Q: Which surface of the target does this binder cover?

A: The target is a PPC domain-containing protein from Methanosalsum. The starting design, a 76-residue minibinder, lies over one of its helices and reaches the neighbouring loops and strands. That helix offers leucines and a glycine, flanked by glutamates.

Q: Here is the target sequence: MKYSKATQGRIFIVRMDHGDDIIEQLKGLALEENIRSAFFIILGAAEQSTLVTGPKEPLVPPETVQTMFNDVGEIIGGGNIMMQNNEPLIHLHTAIGNSRDVKVGCMRDTSRTFMTAEIFIMELDDITVSRKYDNQRGFSPIEFNS

And here is the starting binder: NNFKYKKDDPQVKRKANDLFRRLTRAIDRLEKAKGTASPDRLNSLRLFRAWALKQLKKKISAADLGKLKRAVAAVQ

Co-folded model of the target and the binder:
Amino acid sequence: MKYSKATQGRIFIVRMDHGDDIIEQLKGLALEENIRSAFFIILGAAEQSTLVTGPKEPLVPPETVQTMFNDVGEIIGGGNIMMQNNEPLIHLHTAIGNSRDVKVGCMRDTSRTFMTAEIFIMELDDITVSRKYDNQRGFSPIEFNS
Amino acid sequence: NNFKYKKDDPQVKRKANDLFRRLTRAIDRLEKAKGTASPDRLNSLRLFRAWALKQLKKKISAADLGKLKRAVAAVQ
């Protein structure tokens, strides 16, 4: 286990409207507001969502499985914004589901808001963390900068 | 599902293109006026411009236009 301390920065209350691409709109907001480190939660509905639904096998590094949720579903999720290669990276995990199916995974571009979604963002101040891709693990863990 | 996604409005696209040109000129002025903006702010503005260009090459939304308006206001 590793950790770093932060203080609370700005809080953003965001409404996604029908058809908004969730990841693209969050990226645009982070760039507009210069959000470098944040935590957020999301509630609402989405359609045509693209998810990374975990590893194909219980191996490290994993081969990931990408799944399309090509239906309308309720979403509940959380994520963070952190710098990688000097730009904000949106990392969002969500459950999307309806009466027919449920998928859980890392949300990608082309995931569209259905009707509305609400996002509450807490910016993290006094933090010295970033992300760096680790070839051995096959993902970008949080790096703690001293 | 009777919901239709918004189509590009030619007036919205023209306004977004104008704001994008104004943003580009403002970033250029900040780069030439050394010391008026931090390196991190300049980098964020350049990345925002690249993001905005990506949206202009696609179907532009009211949210995209709103972000462009605010970004231009913040750098003038």

What kind of evidence are we discussing?

A: The structures and outcomes are all computed predictions, and none is confirmed by experiment.

Q: The first substitution is Arg41Glu, in the binder's second helix, where the arginine makes no lasting contact with the target. If I drop it from the panel, do I miss a better binder?

A: No, drop it; predicted binding declines sharply. The variant cannot be placed on the target with confidence. Reversing a charge near an acidic surface might matter in this particular design, but the contacts don't explain the loss.

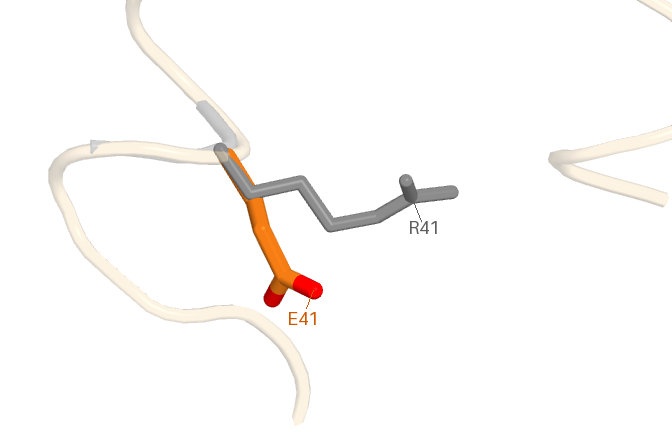
Arg41Glu is shown with the old side chain gray and the new one orange; target residues, blue in close-ups, are too distant to appear here. Here and below, any dashes link polar atoms that lie close in one sampled model; a bond that most other predictions lack is treated as absent in the text.

Q: Binder Lys54, in the second helix, forms salt bridges with target Glu24 and Asp109. What should Lys54Met do to engagement?

A: It is expected to weaken it greatly, and no reliable bound arrangement emerges. Methionine keeps a long side chain but has no charge, so the loss of both salt bridges is a likely cause.

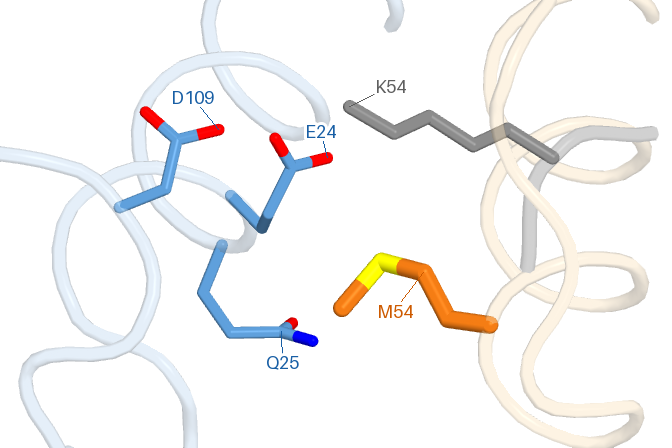
Lys54Met is shown with target Glu24, Gln25 and Asp109.

Q: Asn43, on the same binder helix, hydrogen bonds to both the backbone and side chain of target Asn86. Is Asn43Ala worse at binding than the best design so far?

A: Yes, it is predicted to be worse, and its position on the target becomes uncertain. Alanine's methyl group can make neither hydrogen bond, which probably removes an anchor on that target loop.

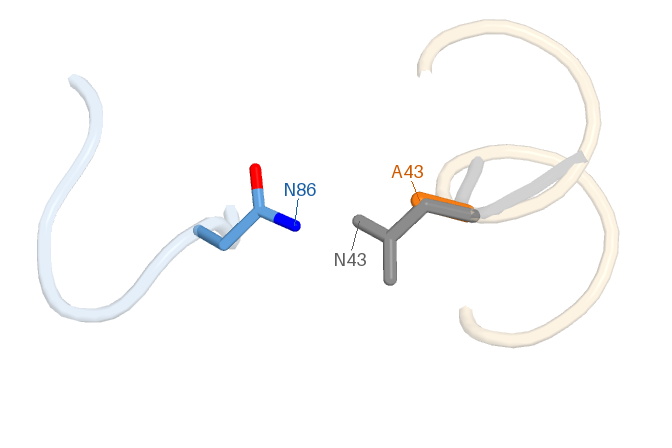
Asn43Ala is shown with target Asn86.

Q: In the binder's third helix, Arg70 rests against target Glu32 and forms a salt bridge with it. Would skipping Arg70Glu cost me an improvement?

A: No, modelled binding falls steeply, with no dependable placement. The substitution puts a negative charge beside another, plausibly turning attraction into repulsion. The starting design remains the best so far.

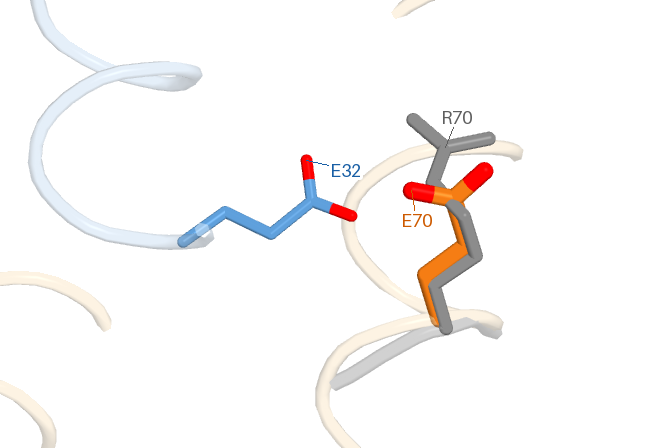
Arg70Glu is shown with target Glu32.

Q: Binder Asp40, in the second helix, only grazes target Arg36. Predict the consequence of Asp40Ser for engagement.

A: Much stronger engagement is predicted, and this becomes the best design so far. Ser40 hydrogen bonds to target Asn34 and sits against Arg36. Aspartate might look like the natural partner for arginine, but a small, neutral hydroxyl seems to fit this loop better.

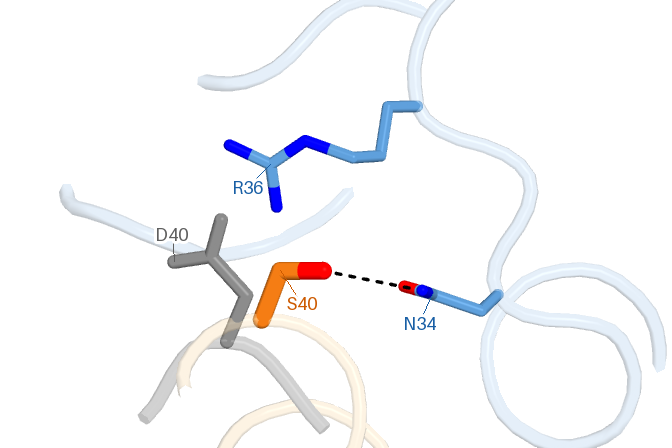
Asp40Ser is shown with target Asn34 and Arg36.

Q: With Ser40 carried forward, consider Leu30Tyr in the binder's first helix. The leucine has no persistent target contact. Does this variant bind worse?

A: Yes, far worse in the prediction. Tyrosine finds no steady partner either, and binder Ser40 loses its packing against target Arg36. The larger ring may disturb how the binder's helices sit together, passing the effect on to the interface.

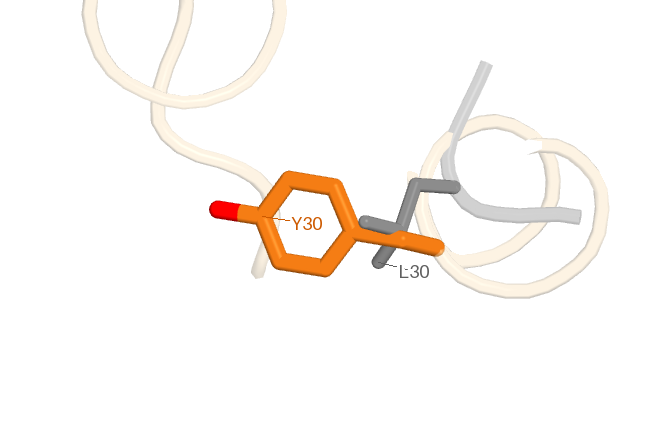
Leu30Tyr is shown with no target residue near enough to draw.

Q: Next door, binder Glu31 also lacks a steady target contact. I'm tempted to drop Glu31Gln. Would I miss a better binder?

A: Yes, keep it; predicted binding improves, and it joins Ser40 in the best design so far. Gln31 makes no lasting contact itself, but the binder shifts. Its Lys15 gains a hydrogen bond to the backbone of target His18 and a salt bridge with Asp20, while its Arg22 settles against target Glu32.

In exchange, binder Asn43 loses its hydrogen bond to the target's Asn86 backbone, binder Leu47 leaves target Glu87, and binder Lys54 gives up its salt bridge to target Glu24. Removing a negative charge may help the first helix approach this acidic surface.

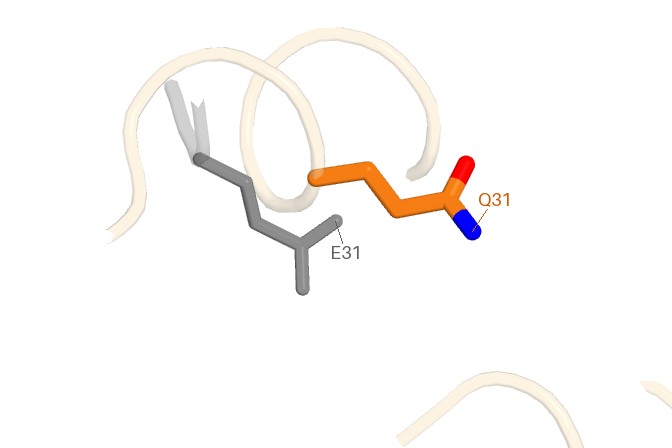
Glu31Gln is shown with no target residue within drawing range.

Q: Binder Ser44, in the second helix, hydrogen bonds to the backbone of target Leu31 and touches Asn34. What do you expect from Ser44Asn?

A: Weaker engagement is predicted. Asn44 leans on target Leu31 and hydrogen bonds to Asn34, and binder Ser40 gains a hydrogen bond to target Arg36. The bond to the Leu31 backbone is gone, however. Serine's short reach probably suits that close approach, and the new bonds apparently don't compensate.

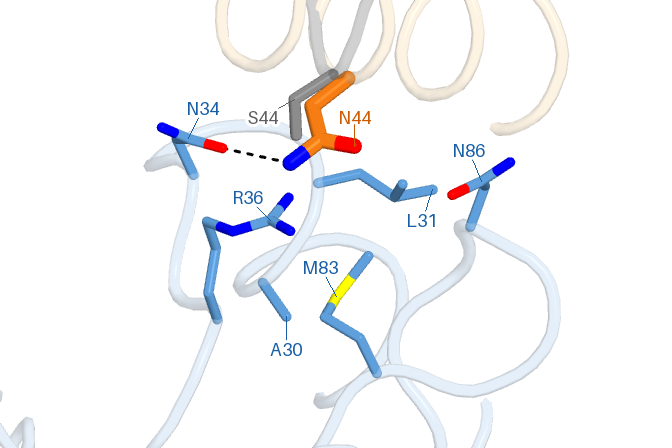
Ser44Asn is shown with target residues including Leu31, Asn34 and Arg36.

Q: Arg22, in the binder's first helix, lies against target Glu32 and forms a salt bridge with it. Is Arg22Pro worse than the best design so far?

A: Yes, computed binding is far worse, and no trustworthy complex emerges. Proline removes the positive charge and lacks the backbone hydrogen that a helix uses for bonding. Either effect could be responsible.

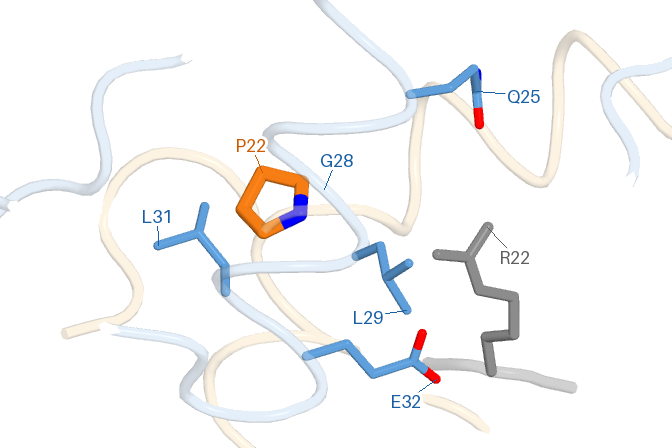
Arg22Pro is shown with target Gln25, Gly28, Leu29, Leu31 and Glu32.

Q: Binder Phe48, in the second helix, covers target Gly28, Leu31 and Glu32. Would leaving out Phe48Tyr mean overlooking a better binder?

A: No, leave it out; predicted binding drops a long way. The binder moves, and Tyr48 keeps no steady hold on the target. Glycine has no side chain, so a ring can lie close to the target helix there. The added hydroxyl may lack room or a bonding partner in that spot.

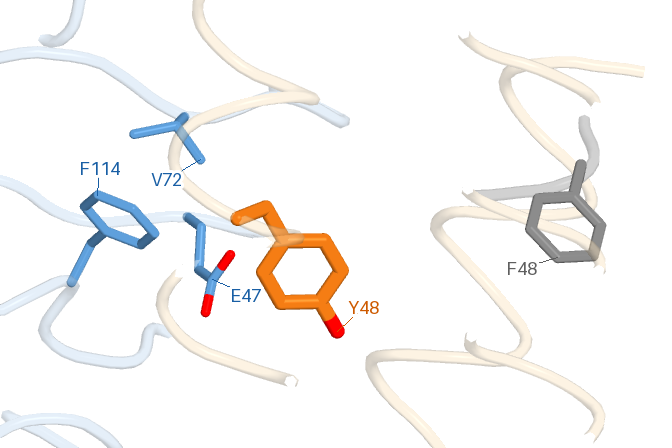
Phe48Tyr is shown with target Glu47, Val72 and Phe114.

Q: Binder Arg14, in the first helix, has a salt bridge with target Asp17. How should Arg14Tyr affect engagement?

A: Essentially no change is expected, so Arg14 stays. Tyrosine only brushes Asp17, which suggests that this salt bridge is dispensable.

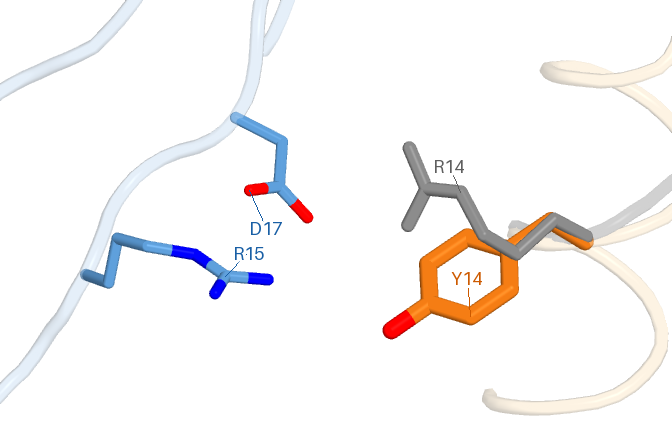
Arg14Tyr is shown with target Arg15 and Asp17.

Q: Binder Arg41 now makes glancing contact with target Asn34. Is Arg41Gln a worse binder than the best design so far?

A: No, they are predicted to be comparable, and Arg41 is retained. Gln41 touches Asn34 just as lightly. Elsewhere, binder Arg29 trades a salt bridge with target Glu33 for a hydrogen bond to the backbone of Glu32, perhaps a roughly even exchange.

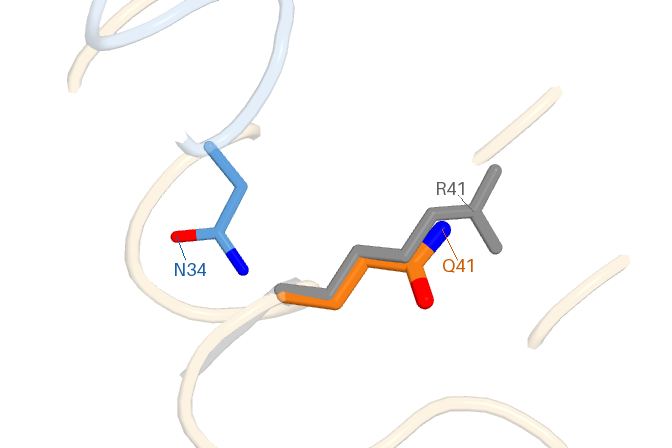
Arg41Gln is shown with target Asn34.

Q: Gln11, in the binder's first helix, hydrogen bonds to the backbone of target His18. If I set Gln11Ser aside, do I lose an improvement?

A: No, modelled binding is about the same, and Gln11 remains. The shorter serine has no regular contact with the target, so that hydrogen bond appears to contribute little.

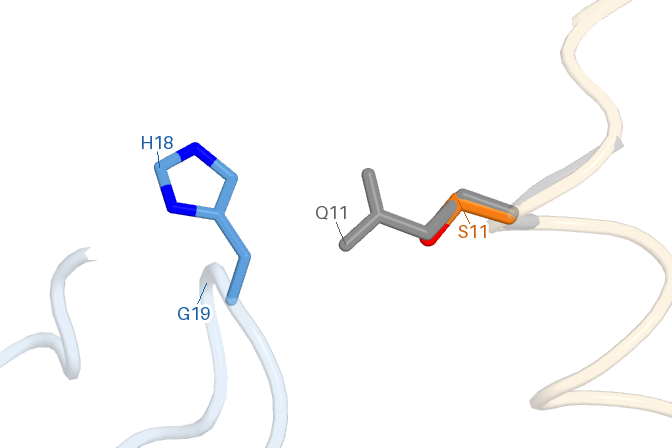
Gln11Ser is shown with target His18 and Gly19.

Q: Binder Gln55, in the second helix, just reaches target Glu24 and Gln25. What is your prediction for Gln55His?

A: Probably no change in predicted engagement, so it is not carried forward. His55 lies against target Glu24 and hydrogen bonds to it, and binder Lys54 regains its salt bridge there. These polar contacts may do little more than replace interactions with water.

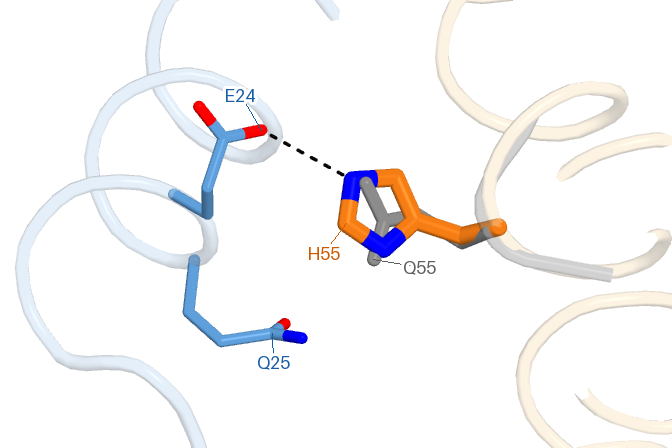
Gln55His is shown with target Glu24 and Gln25.

Q: Binder Trp51, also in the second helix, hydrogen bonds to the backbone and side chain of target Glu24, and spreads across Glu24, Gln25, Gly28 and Leu31. Does Trp51Tyr bind worse?

A: Yes, it is predicted to be much worse. The binder shifts, and Tyr51 keeps only the backbone hydrogen bond and the packing at Glu24. A single ring probably cannot span the stretch of helix that tryptophan's two fused rings cover.

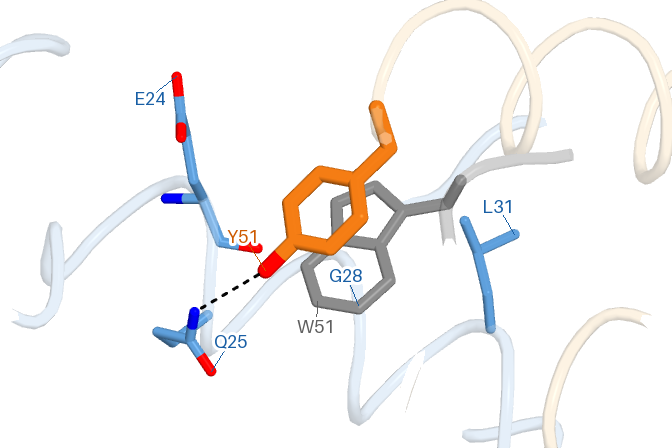
Trp51Tyr is shown with target Glu24, Gln25, Gly28 and Leu31.

Q: Arg41Glu comes up again, now alongside Gln31 and Ser40, with the arginine skimming target Asn34. Would dropping it mean missing a better binder?

A: No, predicted binding is about the same, and Arg41 stays. Glu41 also skims Asn34, and binder Arg29 again swaps its salt bridge with target Glu33 for a hydrogen bond to the Glu32 backbone. The same substitution is very damaging in the starting design, so its effect depends on context. The improved interface may simply tolerate more.

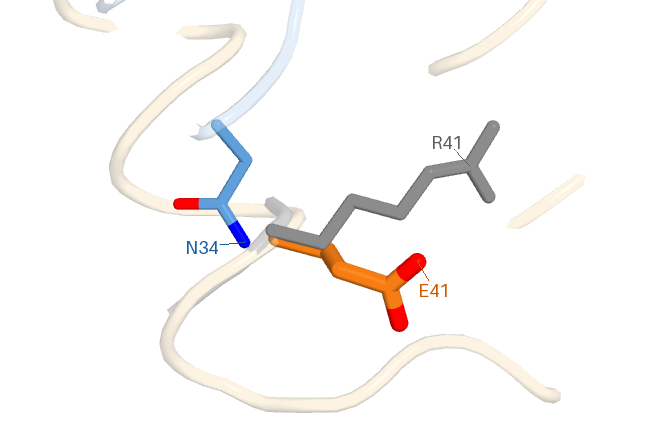
Arg41Glu is shown with target Asn34.

Q: Which design is best overall?

A: It is Glu31Gln+Asp40Ser, which is predicted to bind far better than the start and has a confidently modelled interface. Its sequence is: NNFKYKKDDPQVKRKANDLFRRLTRAIDRLQKAKGTASPSRLNSLRLFRAWALKQLKKKISAADLGKLKRAVAAVQ

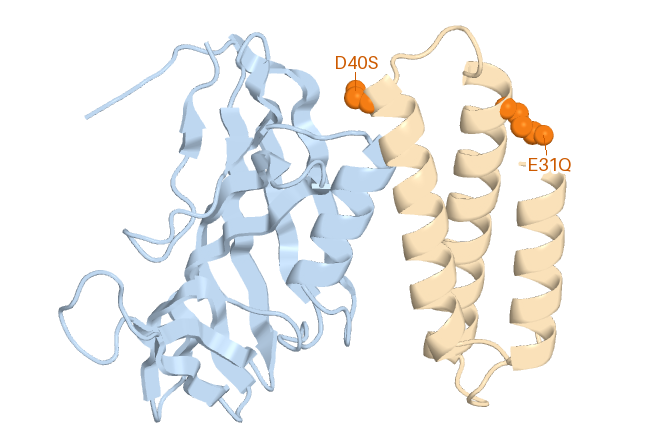
The whole final complex is shown with the target pale blue, the binder pale orange and the side chains from Glu31Gln+Asp40Ser as orange spheres.

Q: So what does this target want from a binder?

A: The predictions favor a nonpolar centre on the binder's second helix, with Phe48 and Trp51 over target Gly28 and Leu31, and Leu47 alongside. Tyrosine is a poor substitute for either aromatic residue. Near target Asn34 and Arg36, they favor small, neutral serines at binder positions 40 and 44.

Around that centre, they favor charges that suit an acidic surface: binder Arg22 facing target Glu32, and neutral glutamine over glutamate at binder position 31. Binder Asn43, Lys54 and Arg70 matter in the starting arrangement, though they are not among the final design's steady contacts. Binder positions 11, 14, 41 and 55 tolerate the substitutions tried in the final design.

The predictions argue against proline at binder position 22, an acid facing target Glu32, and larger side chains such as asparagine at binder position 44 or tyrosine at 30, even though position 30 makes no steady contact with the target.